The starting design was a 126-residue nanobody that lay against an archaeal dihydrofolate reductase using all three of its CDR loops.

Target sequence: MRIVALVACDLNGAIGKQGDLPWRLPSDLARFKQRTMGAPIIMGRKTYESIGRPLPGRLNIVISRTSNFEGVIMARSPAAAITACGAVDEAFIIGGGEIYRLFDLDILELTVVQTTIEGADTFFEIPAQMEISSIAESQQGENDEHPWVLKILERTQ

Starting binder: QVQLVESGGGLVQAGGSLRLSCAASGRTRSLMEMGWFRQAQGKEREFVATINLYYGDEYYTNSVKGRFTISRDDATNTVYLQMNSLKPEDTAIYYCAARHGGKRLPKDLVKMFAYWGQGTQVTVSS

The two are predicted to dock like this:
Amino acid sequence: MRIVALVACDLNGAIGKQGDLPWRLPSDLARFKQRTMGAPIIMGRKTYESIGRPLPGRLNIVISRTSNFEGVIMARSPAAAITACGAVDEAFIIGGGEIYRLFDLDILELTVVQTTIEGADTFFEIPAQMEISSIAESQQGENDEHPWVLKILERTQ
Amino acid sequence: QVQLVESGGGLVQAGGSLRLSCAASGRTRSLMEMGWFRQAQGKEREFVATINLYYGDEYYTNSVKGRFTISRDDATNTVYLQMNSLKPEDTAIYYCAARHGGKRLPKDLVKMFAYWGQGTQVTVSS
Repeated sequence: MRIVALVACDLNGAIGKQGDLPWRLPSDLARFKQRTMGAPIIMGRKTYESIGRPLPGRLNIVISRTSNFEGVIMARSPAAAITACGAVDEAFIIGGGEIYRLFDLDILELTVVQTTIEGADTFFEIPAQMEISSIAESQQGENDEHPWVLKILERTQ
Repeated sequence: QVQLVESGGGLVQAGGSLRLSCAASGRTRSLMEMGWFRQAQGKEREFVATINLYYGDEYYTNSVKGRFTISRDDATNTVYLQMNSLKPEDTAIYYCAARHGGKRLPKDLVKMFAYWGQGTQVTVSS
């Protein structure tokens, strides 16, 4: 099973500021939805509370030591989250920032948003063992607030 | 504060179509979800359809799946409900509702939504 992280960050690696939504990128979110459909998605408690409802068509796994939510699989550890995925080809880590660090990633799909967040307080750092395997051309859909570049990174060893 | 203004209700024959609109104004950027609830005479307000404004996912109650479609226009902060193949059972006051992302998730969907429009009447005759 490949563990794939889906991350959007600014030019400095920032992913958020005090829980605010830093941008609206409908075309990247359409890609996210298409990419994750039918697969397990793993997230932290704060990410799930922000979404508020299970994302349809995907096995929703929420990591928390203490919380209980209906309609999702609660995992008390990263290992329990991986076990809950079952026999699948890919599972997706969708955040938040603390959650990405809990897993040994096989693939990182990194949306680099062509802006900078003023006063950012949460950052994503590319794991040292991951190397760029492709960089797409810059794109900006009709309602995207900013241009963005998709980078695919893979673990080398 | 968020203000919600519905339009598009009316009288239609069974099998017909209507399109409801809900325009949001005020502090709209931080909205997480918008959509539609309805209340038939003598019944409790029930979920119809919502869309997550960040993730794009759509939610439908079972009785409207395949007949109703929710959509949005981010440029105008407007959400639409296209209602096709209307039935007399769809007769109700339709309310637009919206919420921010929350720290607590109440069990009742109606309680998750903090902002409500005044409602628009939809009447389906045979």

Numbering is sequential along each chain, with no antibody scheme. CDR1 reached target P22 and E145, CDR2 covered nonpolar target residues including L21, F32 and L55, and CDR3 rested along target Y48 to R53. All structures and effects on binding here were computed, not measured, and reflect how a prediction model judged the interface.

The first step combined L31Y, L53Q, Y54A and Y59F. Binder L31 grazed target R24, which the backbone of binder L53 hydrogen-bonded. Binder Y54 leaned on target L21 and L29, while binder Y59 lay against target R53 and P56 and bonded to the P54 backbone. Adding these changes was predicted to weaken binding. Binder Y31 grazed target L21 and Q53 bonded to target R24, but A54 lost most of its packing and F59 lacked the bonding hydroxyl. Either loss may have mattered.

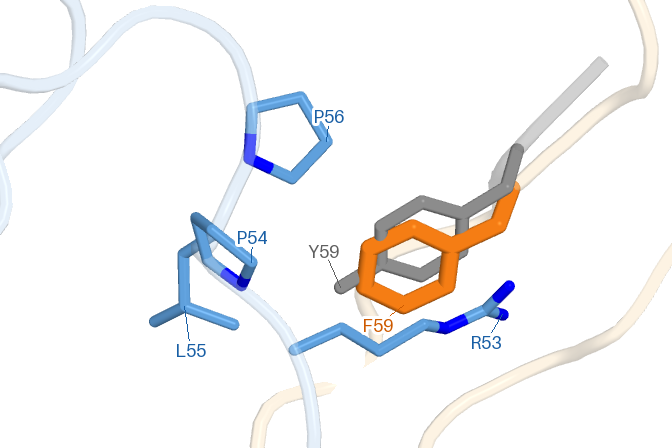
Y59F beside target R53, P54, L55 and P56, with the old side chain gray, the new one orange and target residues blue. In every panel, a dashed line is a polar contact in that particular model; a bond that most other predictions lack is treated as absent in the text.

Next, G102L replaced a CDR3 glycine that only brushed target E49 and S50. Introduced into the starting design, it produced a predicted gain in binding, and this variant became the working design. Binder L102 made a backbone-to-backbone hydrogen bond with target S50, and binder R99 and L105 gained bonds to target S50 and E49, respectively. Leucine may have settled the loop into a shape suited to these bonds.

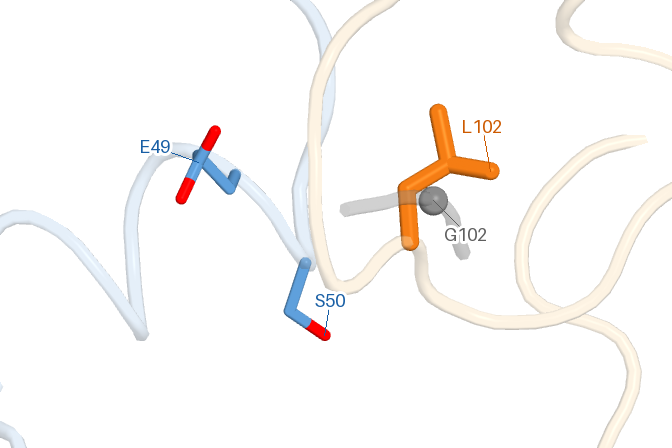
G102L beside target E49 and S50.

T28Y, Y54F, Y59I and G101I came together. Binder T28 and G101 grazed target R24 and S50, respectively, Y54 touched target L21 and L29, and Y59 held target R53, P54 and P56. For predicted binding, the set was harmful. Y28 stayed peripheral and I101 met target L21 and S50, but F54 kept only target L21 and I59 only target R53. The lost contacts, including several hydrogen bonds, perhaps outweighed the new packing.

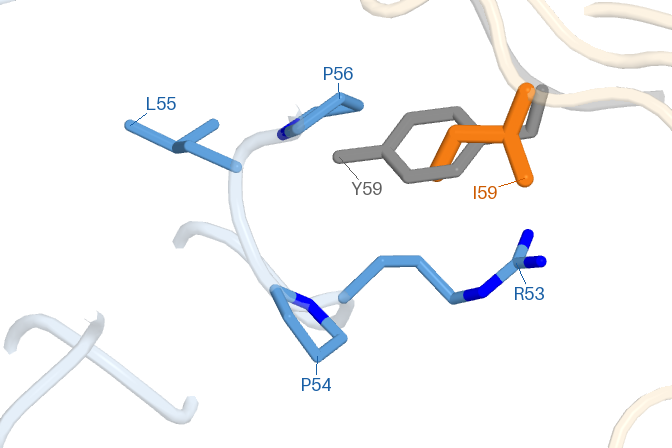
Y59I beside target R53, P54, L55 and P56.

R29F replaced a CDR1 arginine that formed a salt bridge with target E145 and hydrogen bonds with target L21, P22 and R24. It was expected to make binding much weaker. The variant could not be placed reliably, plausibly because phenylalanine supplies neither the charge nor the side-chain donors of arginine.

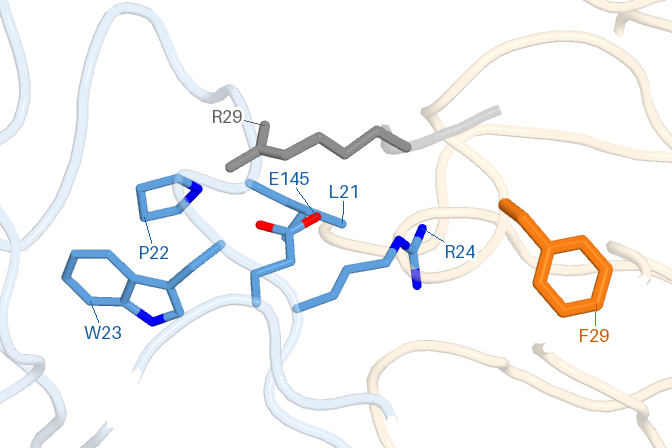
R29F, laid onto the earlier design's pose, beside target L21, P22, W23, R24 and E145.

D57L replaced a CDR2 aspartate that rested on target L55 and P56 and paired with target R58. It produced a large loss in modelled binding. Leucine kept the packing but not the salt bridge, and binder Y54, Y55 and L102 each lost a contact. The charge pair probably helped position the loop.

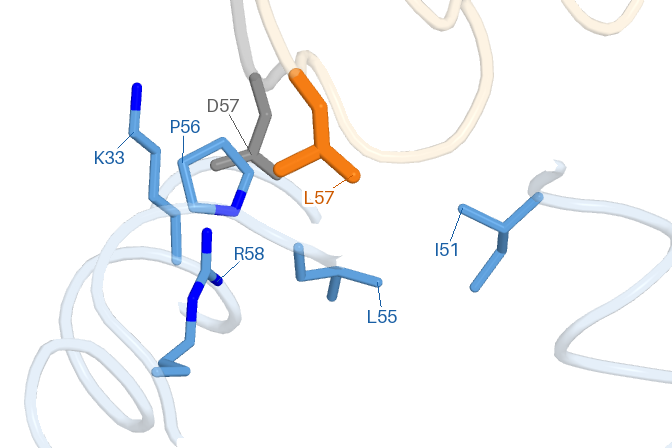
D57L beside target K33, I51, L55, P56 and R58.

Y54R and G101P changed the tyrosine on target L21 and L29 and the glycine near target S50. The pair was computed to be beneficial and joined the working design. Binder R54 still touched target L21 and bonded to the target G19 backbone, while P101 pressed against target S50. Binder F47 also met target R53. The new bond or a stiffer CDR3 could have helped, but neither change was tested alone.

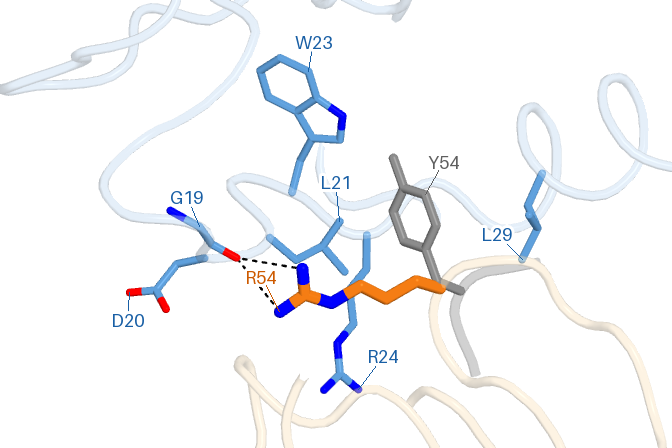
Y54R beside target G19, D20, L21, W23, R24 and L29.

The following step made Y59S, R99L, K103N and M112D. Binder Y59 bonded to the backbone of target P54, and R99 to that of target S50 and I51. K103 skimmed target E49, and M112 covered target G52 and R53. These changes were predicted to weaken binding greatly. No dependable pose emerged, so contacts could not explain the result, although removing two hydrogen-bonding side chains was a plausible cause.

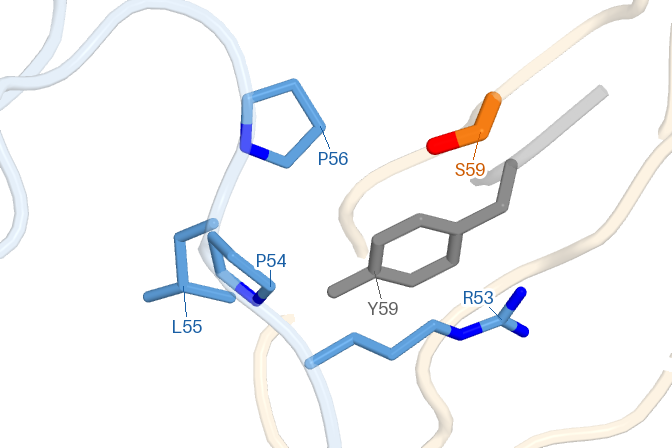
Y59S beside target R53, P54, L55 and P56.

M32I and R54Y altered a CDR1 methionine on target S50 and I51 and the arginine on target G19 and L21. In the working design, they produced a predicted loss. Binder I32 barely reached its partners, and Y54 kept target L21 without the bond to G19. Both positions may have preferred long, flexible side chains.

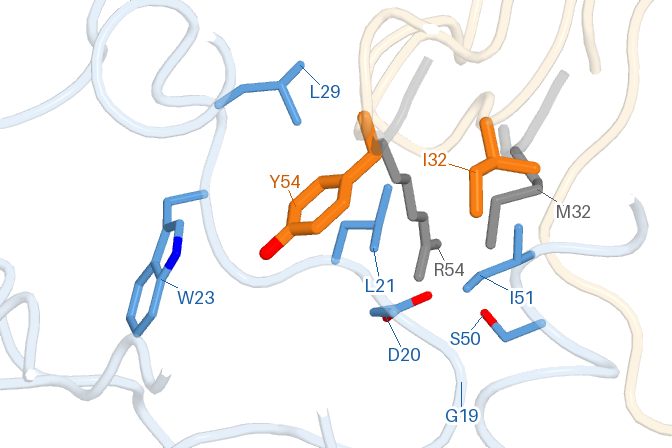
R54Y and M32I beside target G19, L21, S50 and I51.

H100Y, R104K, L105I and L109I all fell in CDR3. Binder H100 had no lasting contact, R104 grazed target E49, L105 nestled against target Y48, E49, G52 and F69, and L109 touched target R53. For modelled binding the set was beneficial, and all four were carried forward. Y100, K104 and I105 matched their predecessors' contacts, while I109 eased away from target R53. The contacts did not explain the gain.

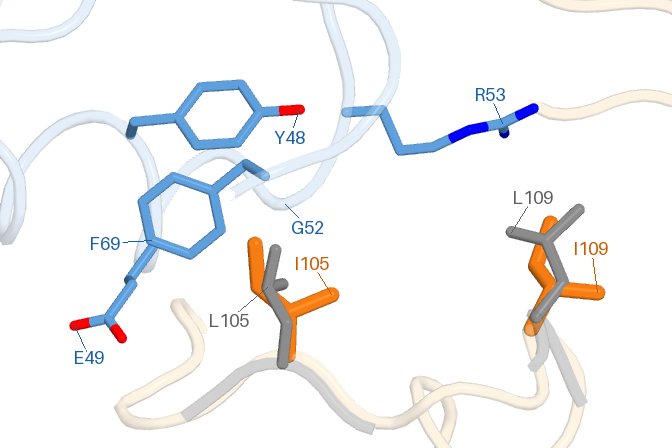
L105I and L109I beside target Y48, E49, G52, R53 and F69.

I105N and M112L replaced the isoleucine on that Y48 and F69 patch of the target and the methionine over target G52 and R53. Together they were expected to make binding much weaker. N105 bonded to the target G52 backbone but left both aromatic rings, and L112 made only glancing contact. Reduced nonpolar packing was the likely cost.

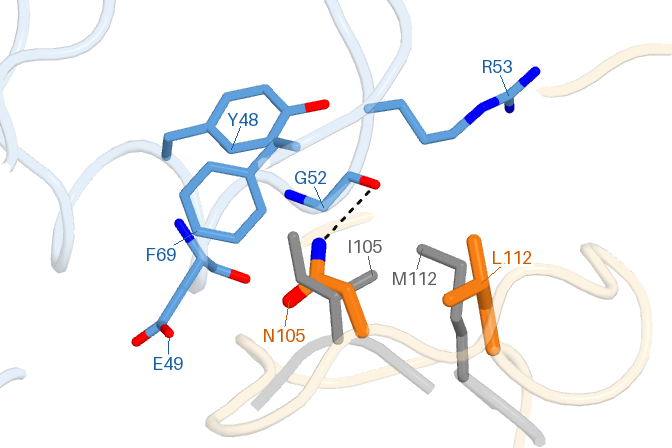
I105N and M112L beside target Y48, E49, G52, R53 and F69.

I105M changed only the residue on target Y48, E49, G52 and F69. It produced a loss in computed binding. Methionine retained just target Y48 and G52, suggesting that shape mattered here as well as hydrophobicity.

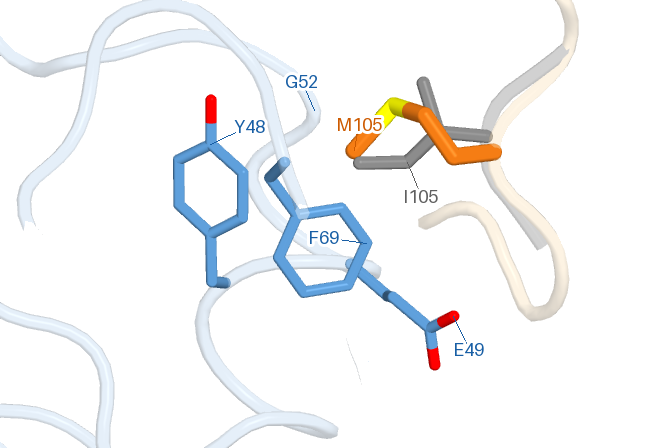
I105M beside target Y48, E49, G52 and F69.

G56D, D57E, L102Y and I105T followed. The backbones of binder G56 and L102 bonded to target K33 and S50, respectively, D57 paired with target R58, and I105 covered the target's aromatic patch. The combination was predicted to be very harmful. D56 and E57 preserved their polar links, but Y102 lost the bond to target S50, and T105 traded its packing for bonds to target E49. The CDR3 losses may have contributed, though no change was isolated.

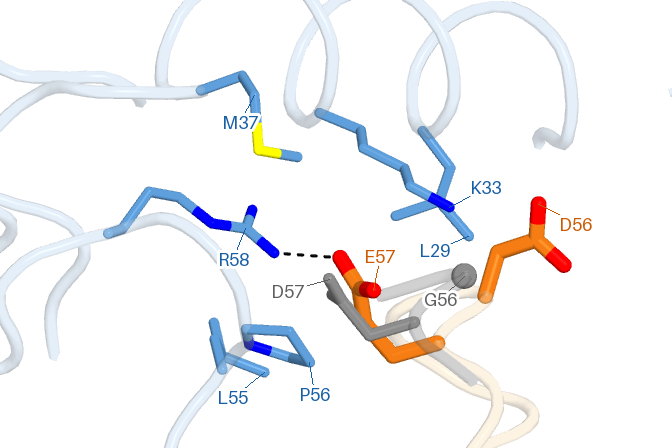
D57E and G56D beside target L29, K33, M37, L55, P56 and R58.

R27Y and L102E replaced a CDR1 arginine paired with target D20 and the leucine bonded to target S50. Adding them made predicted binding far weaker. Y27 found no stable partner, E102 only grazed target E49 and S50, and binder R29 lost its bridge to target E145. Although binder R54 now paired with target D20, the added negative charge probably suited this acidic neighborhood poorly.

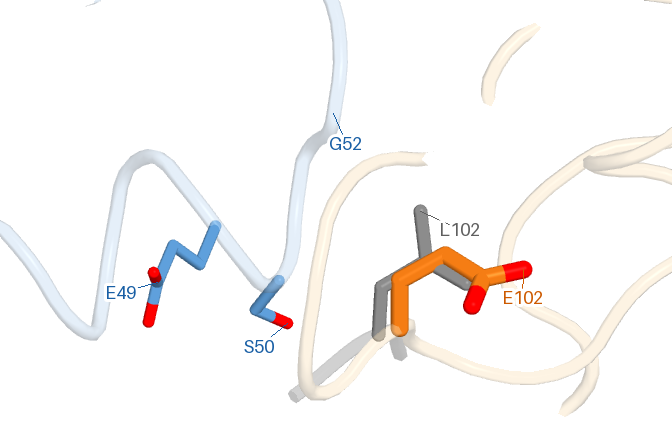
L102E beside target E49, S50 and G52.

K104T changed a CDR3 lysine that scarcely reached target E49. It produced no appreciable change in predicted binding and was not kept. Threonine made no steady contact, suggesting that this side chain contributed little.

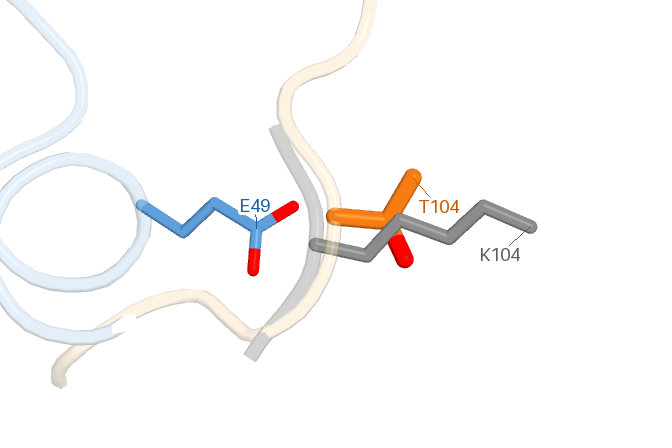
K104T beside target E49.

Another step combined R54L, Y59M, P101N and K103N. Binder R54 rested on target L21, Y59 bonded to the target P54 backbone, P101 touched target S50, and K103 grazed target E49. For computed binding, the set was very harmful. L54 and N103 kept similar contacts and N101 added a bond to target S50, but M59 lost the tyrosine's bond, and binder M32 and F47 lost their packing. These losses may have acted together.

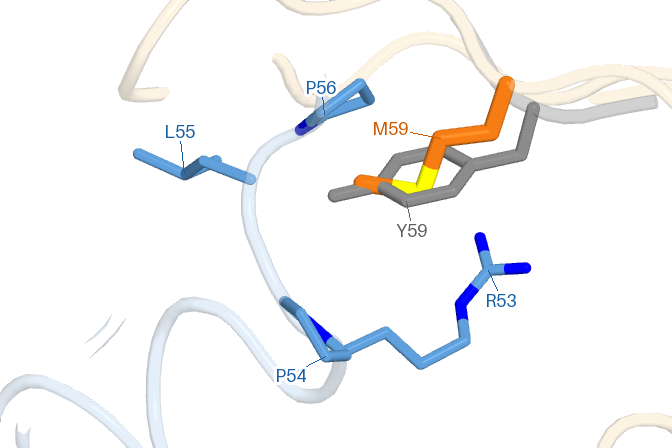
Y59M beside target R53, P54, L55 and P56.

I105N was then tried alone, replacing the isoleucine on target Y48, E49, G52 and F69. It was expected to weaken binding. Asparagine touched target E49 and bonded to the G52 backbone, which apparently did not repay the loss of both aromatic contacts. The drop was smaller than when M112L accompanied it, suggesting that binder M112 also mattered.

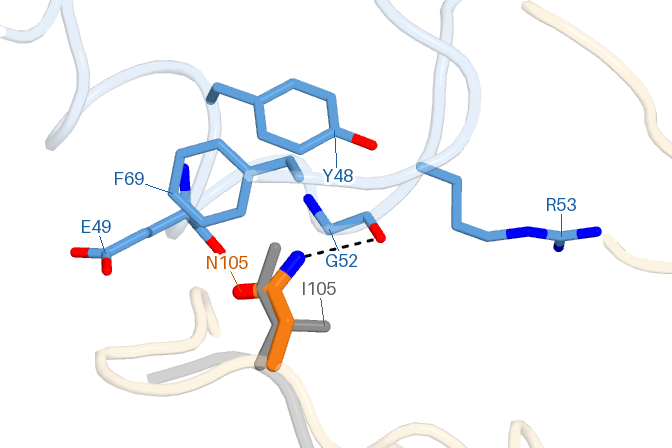
I105N beside target Y48, E49, G52, R53 and F69.

L53W, R54I, K103T and M112Y were made together. Binder L53 grazed target L29, R54 touched target L21, K103 skimmed target E49, and M112 covered target G52 and R53. They produced a predicted loss in binding. W53 gained a bond to target R24 and Y112 one to target G52, while I54 and T103 kept similar contacts. Binder D57 slipped off target L55, but the contacts offered no clear explanation.

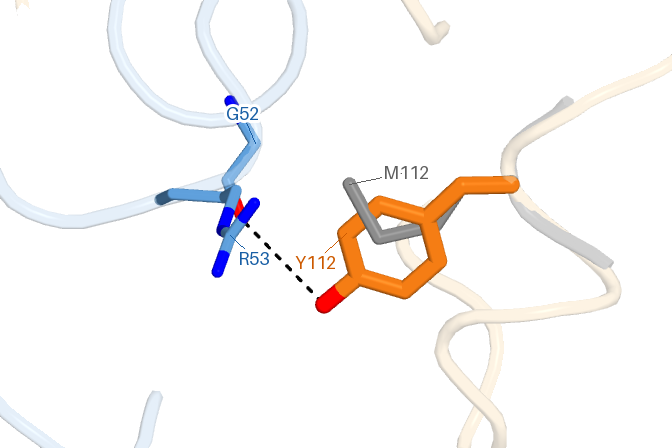
M112Y beside target G52 and R53.

The best design overall carried Y54R, H100Y, G101P, G102L, R104K, L105I and L109I. It was predicted to bind far better than the start, with a confidently modelled interface.

Final binder: QVQLVESGGGLVQAGGSLRLSCAASGRTRSLMEMGWFRQAQGKEREFVATINLRYGDEYYTNSVKGRFTISRDDATNTVYLQMNSLKPEDTAIYYCAARYPLKKIPKDIVKMFAYWGQGTQVTVSS

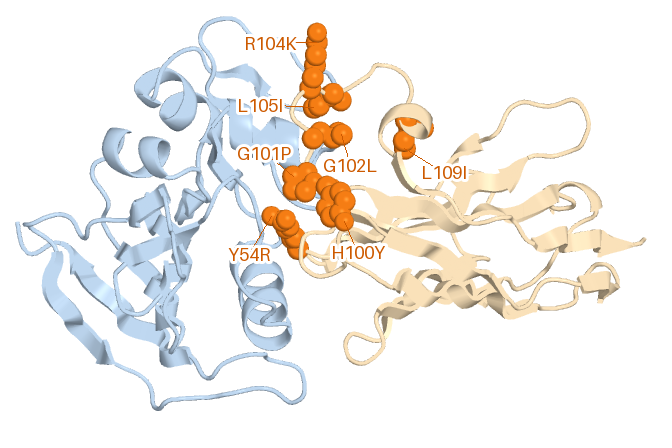
The final complex, with the target pale blue, the binder pale orange and side chains that differ from the start as orange spheres.

For this target, the predictions favored polar anchors surrounded by fitted packing. The clearest anchors were binder R29, opposite target E145, and binder D57, opposite target R58. Single changes also supported leucine over glycine at binder 102, beside target S50, and a branched nonpolar side chain at binder 105, against target Y48 and F69. Grouped changes gave less certain support to binder R27, M32, R54, P101 and M112, and to binder Y59 and R99 as hydrogen-bond donors to the target backbone. Binder 104 appeared tolerant. The predictions argued against making the charged anchors hydrophobic, giving up the hydroxyl of binder Y59, or trading the packing at binder 105 for a hydrogen bond.